# Side-chain changes in a minibinder against a putative transcriptional regulator

A cysteine, set among aromatic and aliphatic side chains, marked the binding site on this target, a putative transcriptional regulator from Gammaproteobacteria. Every structure and every effect on binding described here was computed, and none was measured.

Target sequence: MIPKRLKEARLHAKLTQEKLGVLAGLEEATAYSRLSHYENGTHKPTFELVCEFARVLDVPECYFYIVDDQFAQDVLELFRRKKIG

Starting 67-residue minibinder: SPEERENRAIVRGHRRPLEAIASSPQELLSLAERLLESLAQQDPKLAAMFKVYVDELRAEVEALEAQ

Modelled complex:
């Protein structure tokens, strides 16, 4: 999981780290610190948790694993076009 | 092994969104090949498993183009 993808998608959704964590099913007491560690790269979420982040943030799961910035954006634009119609 | 089960789930999780967004077999192959490059930079074992899928897609596209 590439930390900057999580941060960028979270900021686009206008969510705090705590709010994203709670919506993804984390306990409120630990949601902030766990999200901070994932976005700083000090801990890796399980793939199951990444899927919950993808669901809450409305992005494809693979977005979080794309190294190239332009390709990540291309995939995101394709995903959004299919969703809108 | 637990690691292998997790990697298979991750491979399925990468296939699913590409299949949902691609408009043709050729586009799907192109997206999958580019994603493989990204995965190879992060996790060579996972990338090797994903490459099996990419190779199958390539064979399918080649067969379609030969018709």
């Amino acid at each position: 999981m590439i930390p900057k993808r999580l941060k960028e998608a979270r900021l686009h959704a206008k969510l705090t780290q705590e709010k994203l964590g709670v919506l993804a099913g984390l306990e409120e007491a630990t949601a902030y610190s766990r999200l901070s560690h994932y976005e700083n790269g000090t801990h890796k979420p399980t793939f199951e948790l990444v899927c919950e982040f993808a669901r809450v943030l409305d992005v494809p799961e693979c977005y979080f694993y794309i190294v190239d910035d332009q390709f990540a954006q291309d995939v995101l634009e394709l995903f959004r076009r299919k969703k809108i119609g | 092994s637990p690691e292998e089960r997790e990697n298979r789930a991750i491979v399925r999780g990468h296939r699913r969104p590409l299949e949902a967004i691609a408009s043709s077999p050729q586009e799907l192959l192109s997206l999958a090949e580019r994603l493989l490059e990204s995965l190879a930079q992060q996790d060579p074992k996972l990338a090797a498993m994903f490459k099996v899928y990419v190779d199958e897609l390539r064979a399918e596209v080649e067969a379609l183009e030969a018709q």

In the binder's first helix, His14 and Pro17 lay against that cysteine, Cys62, while Ile10 met target Phe47 and Ile21 met target Leu78 and Phe79. The second helix ran across the target's Phe71, Ile66 and Val67. Each candidate was made from the incumbent, the best design so far, and compared with it.

## 1. S38L

S38L, in the binder's second helix, scored far below the incumbent. Ser38 had nestled against target Ile66 and Val67 and hydrogen-bonded to the Val67 backbone. Leucine is bulkier and its side chain cannot make that bond, which may be why no reliable pose emerged.

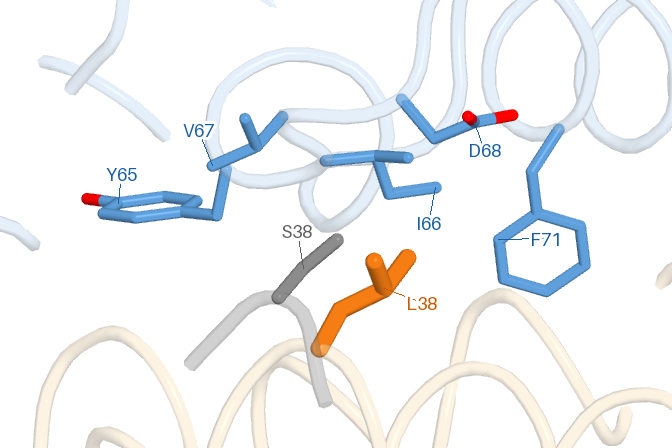
S38L, with the old side chain in gray, the new one in orange, and target Tyr65, Ile66, Val67, Asp68 and Phe71 in blue. Only one of the repeated predictions is pictured each time, with dashes for its possible hydrogen bonds; the description keeps to bonds found in a majority of the models.

## 2. A22E

The loop change A22E also scored far below the incumbent. Binder Ala22 had only grazed target Lys82. Glutamate might have paired with that lysine, yet the binder could no longer be placed with confidence, a result that so light a contact did not explain.

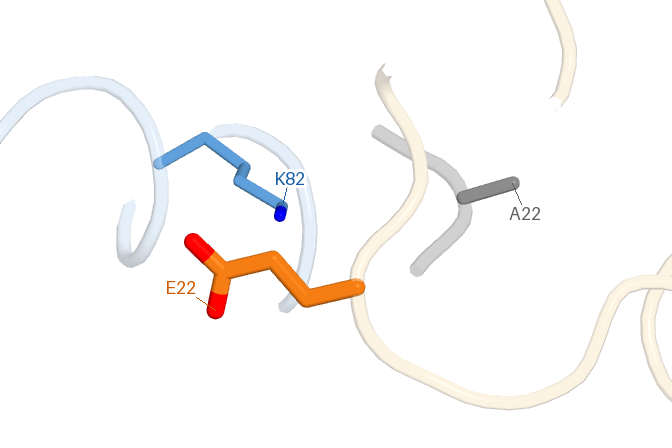
A22E, laid onto the earlier design's pose, beside target Lys82.

## 3. S38I

With S38I, the candidate scored far below the incumbent. The serine's hydrogen bond to target Val67 had no replacement, and the pose became uncertain. A branched hydrocarbon probably fitted poorly so near the target's polar backbone.

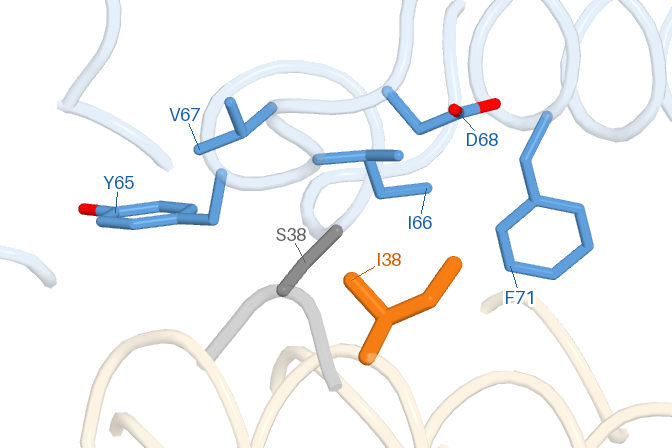
S38I near target Ile66, Val67 and Asp68.

## 4. L18F

L18F, in the first helix, scored far below the incumbent. Binder Leu18 had just brushed target Cys62, and phenylalanine left no dependable complex to inspect. The ring may have crowded the interface or the binder's own core, but the contacts did not settle this.

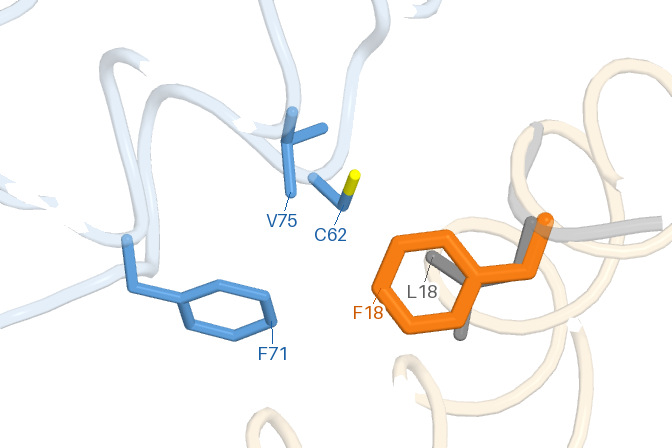
L18F with target Cys62, Phe71 and Val75.

## 5. R34A

Shortening a second-helix side chain through R34A gave a candidate that scored far below the incumbent. Arg34 had rested on target Phe71 and formed a salt bridge with target Asp74. Alanine kept only the Phe71 contact, suggesting that the long, charged side chain mattered.

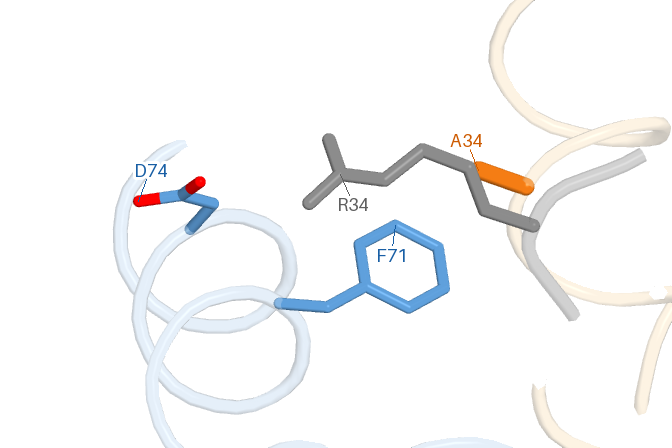
R34A with target Phe71 and Asp74.

## 6. S38N

S38N scored below the incumbent. Asparagine kept the hydrogen bond to the target's Val67 backbone and added one to the Asp68 backbone, but it leaned only on Ile66, where serine had also fitted against Val67. Its polarity probably made the setback milder than with leucine or isoleucine, though the extra bond brought no net gain.

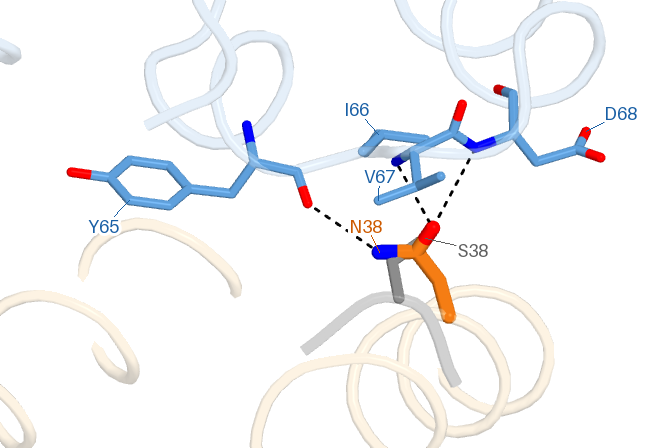
S38N beside target Tyr65, Ile66, Val67 and Asp68.

## 7. S38M

The S38M candidate scored far below the incumbent. Serine's close fit against target Ile66 and Val67 gave way to an unreliable pose. Methionine's flexibility apparently could not offset its length and the missing hydroxyl.

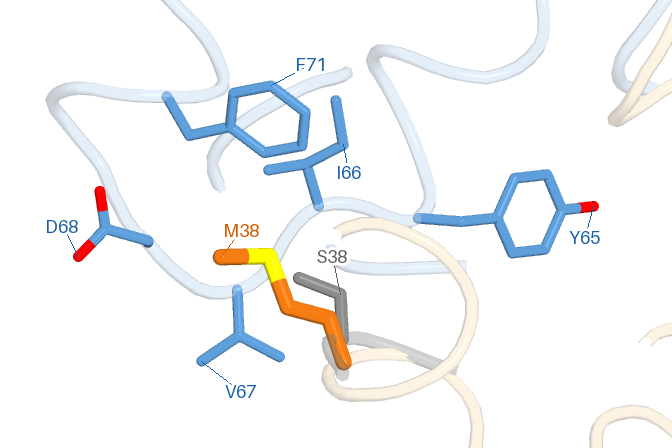
S38M with target Ile66, Val67 and Phe71.

## 8. Q42M

Q42M, late in the second helix, scored below the incumbent. Gln42 had touched target Ile2 and Val67 and hydrogen-bonded to the Tyr65 backbone, while methionine touched all three without that bond. Binder Glu6 and Ser38 gained hydrogen bonds to the backbones of target Phe47 and Tyr65, respectively, but Ser38 lost its packing against Ile66 and Val67. The glutamine amide may have helped seat this end of the helix.

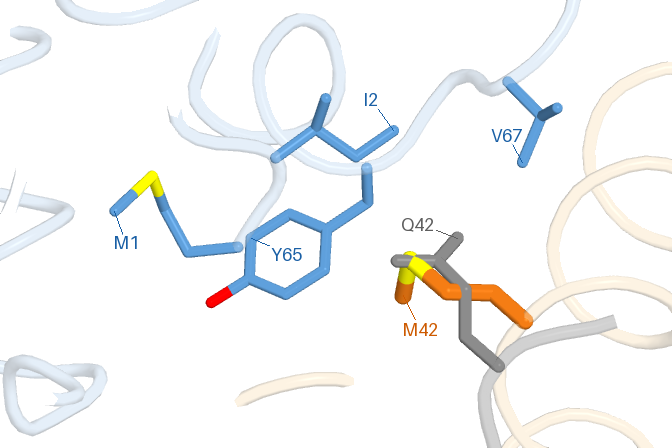
Q42M among target Met1, Ile2, Tyr65 and Val67.

## 9. L31I

L31I, in the second helix, scored above the incumbent and was carried forward. Leucine had reached target Phe71 and Leu78, whereas isoleucine met only Phe71. Elsewhere, binder Glu6 gained contact with target Phe47 and a hydrogen bond to its backbone, and binder His14 bonded to the backbone of target Cys62. Binder Pro17 lost its packing against target Pro60 and Cys62. The benefit may have come from a resettling of the first helix.

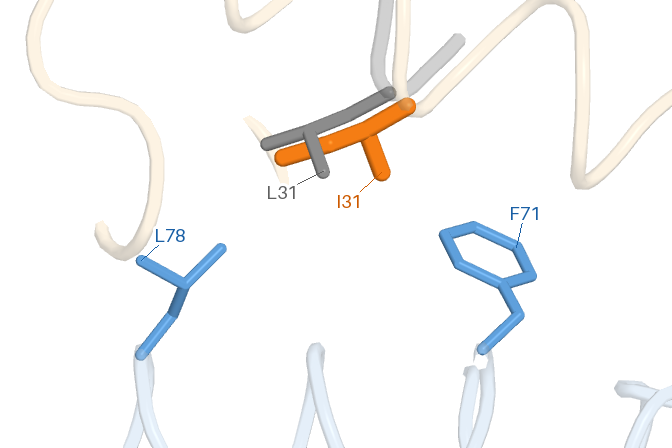
L31I with target Phe71 and Leu78.

## 10. R34V

R34V scored far below the new incumbent. In that design, binder Arg34 still lay on target Phe71, but its salt bridge went to target Asp68. Valine yielded no trustworthy pose. Like alanine, it lacks the reach and charge that these target aspartates seemed to favor.

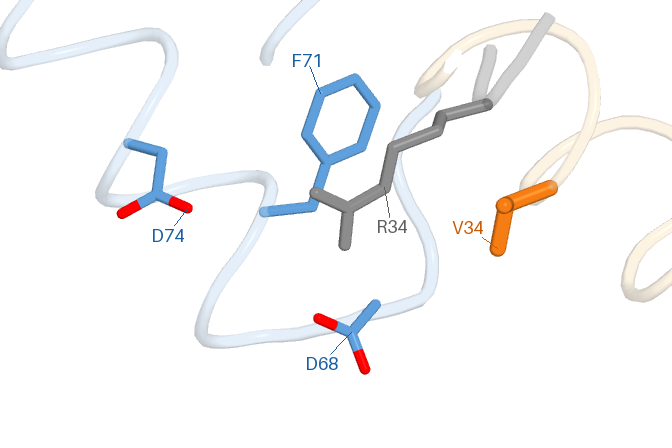
R34V, laid onto the earlier design's pose, with target Asp68, Phe71 and Asp74.

## 11. A22D

Carrying A22D in its loop, the candidate scored far below the incumbent. Alanine had again made only glancing contact with target Lys82, and aspartate left the binder's placement unresolved. Both acids had now fared badly here, perhaps because of their charge or their effect on the loop's shape.

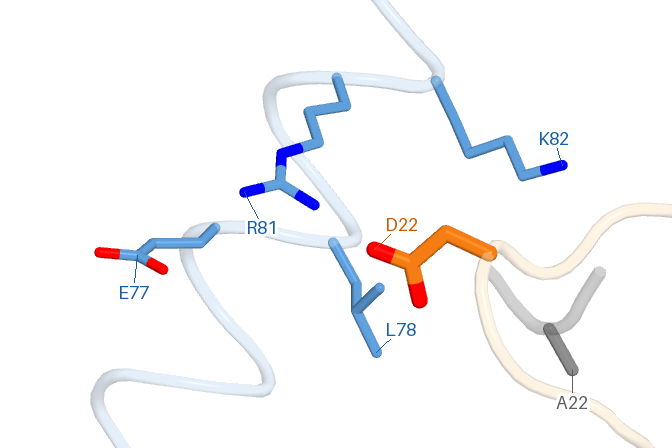
A22D, laid onto the earlier design's pose, with target Glu77, Leu78, Arg81 and Lys82.

## 12. H14F

The first-helix change H14F scored above the incumbent and was kept alongside L31I. Phenylalanine retained histidine's contacts with target Phe47, Cys62 and Tyr65 and added Glu61, while giving up the hydrogen bond to the Cys62 backbone. Binder Leu18 and Leu35 lost contact with target Cys62 and Tyr65, respectively. A larger, nonpolar ring probably suited this aromatic patch well enough to outweigh those losses.

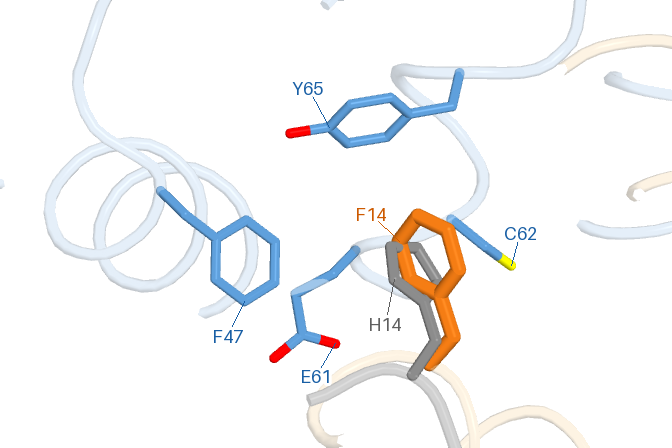
H14F among target Phe47, Glu61, Cys62 and Tyr65.

## 13. S38I

Tried again, now with L31I and H14F present, S38I scored far below the incumbent. Binder Ser38 had still been bonded to the target's Val67 backbone, and isoleucine once more left the pose in doubt. The gains elsewhere had not made this change tolerable.

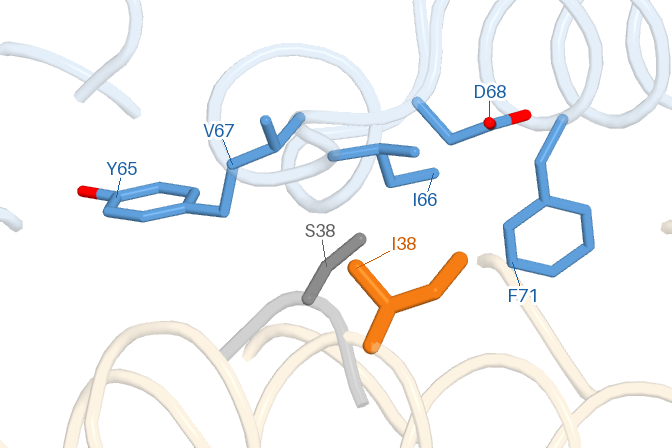
S38I with target Tyr65, Ile66, Val67, Asp68 and Phe71.

## 14. S38R

S38R likewise scored far below the incumbent. Arginine can donate hydrogen bonds, and target aspartates lay nearby, but no convincing complex was predicted. Polarity alone seemed insufficient, since the space serine occupied beside target Ile66 and Val67 was probably too tight for so long a side chain.

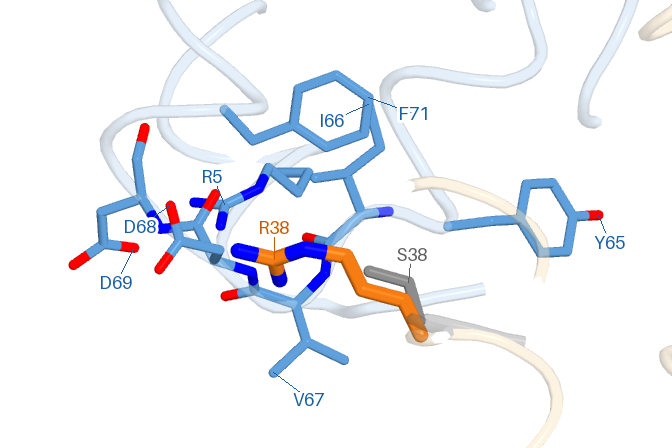
S38R, laid onto the earlier design's pose, near target Arg5, Ile66, Val67, Asp68 and Asp69.

## 15. I10W

With I10W in the first helix, the candidate scored below the incumbent. Ile10 had rested against target Phe47, whereas tryptophan found no lasting partner and the pose shifted. Binder Ala9 now met target Phe47 and Glu61, and binder Gly13 made a backbone-to-backbone hydrogen bond with target Cys62. However, binder Glu6 lost its hold on Phe47, and binder Ile21 left target Phe79. The indole was probably too large for the original arrangement.

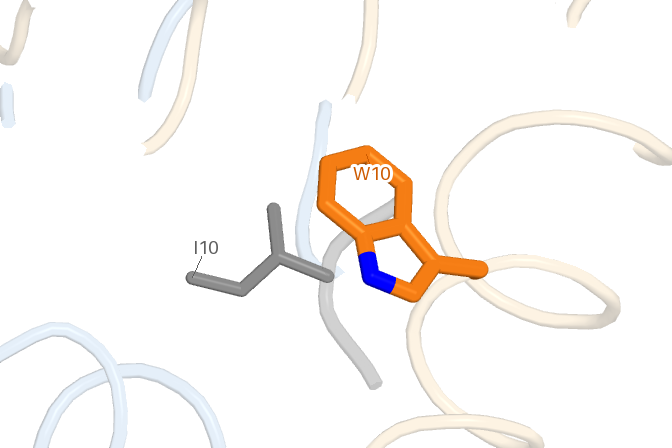
I10W, with the old binder laid onto the new pose and no target residue close enough to draw.

## 16. P17N

P17N, in the first helix, scored above the incumbent and joined L31I and H14F. Proline had only skimmed target Pro60 and Glu61. Asparagine settled against both and against Cys62, hydrogen-bonding to the Glu61 and Cys62 backbones and to the Glu61 side chain. Binder Arg16 regained a salt bridge with Glu61 that the starting design had made. Binder Glu6 lost its bond to target Phe47, and binder Leu35 its contact with Cys62. The amide's bonds offered a likely explanation, although removing proline may also have relaxed the helix.

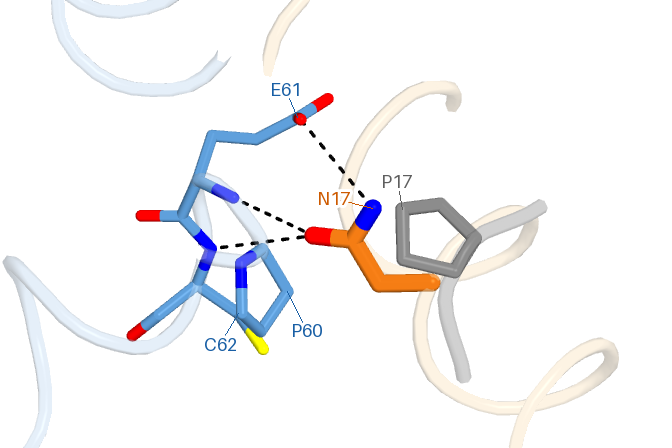
P17N with target Pro60, Glu61 and Cys62.

## 17. A59K

A59K, in the binder's third helix, scored about level with the incumbent and was not kept. Neither alanine nor lysine made persistent contact with the target, consistent with a position outside the interface.

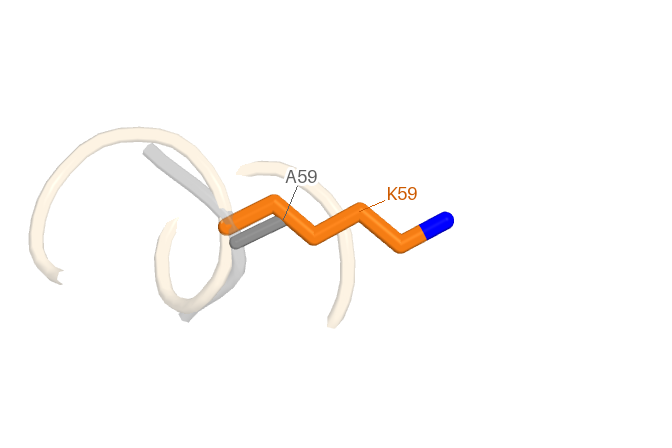
A59K, with no target residue close enough to draw.

## The resulting design and the target's preferences

The best design combined L31I, H14F and P17N. It scored far above the starting design, and its interface was predicted with confidence.

Final sequence: SPEERENRAIVRGFRRNLEAIASSPQELLSIAERLLESLAQQDPKLAAMFKVYVDELRAEVEALEAQ

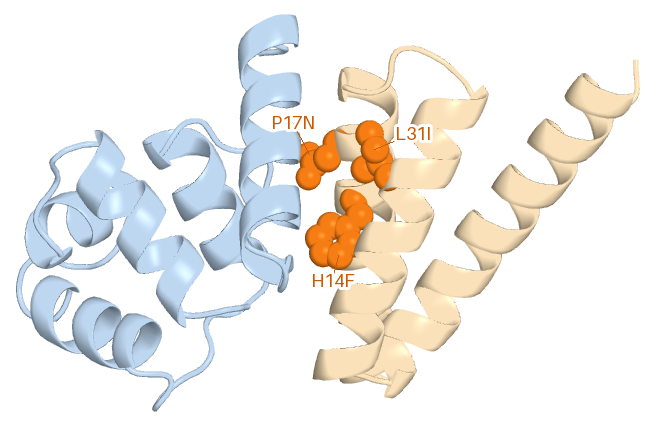
The final complex, with the target in pale blue, the binder in pale orange and the side chains changed by H14F, P17N and L31I as orange spheres.

On the binder's first helix, the predictions favored a nonpolar ring, Phe14, against target Cys62 and Tyr65, and a short amide, Asn17, bonding to target Glu61 and Cys62. Ile10 suited target Phe47 better than tryptophan did. Binder Glu6, Arg16, Ile21, Ser23, Leu39 and Gln41 also lined the interface but were never varied.

On the second helix, the predictions favored the branched Ile31 against target Phe71, the long, positive Arg34 reaching a target aspartate, the small, polar Ser38 at the target's Val67 backbone, and the Gln42 amide at its Tyr65 backbone. They weighed against larger side chains at binder position 38, short nonpolar ones at 34, acids at 22, methionine at 42, and bulky rings at 10 or 18. Overall, the modelled site preferred nonpolar side chains of fitting size on its aromatic patches and polar partners for its exposed backbone.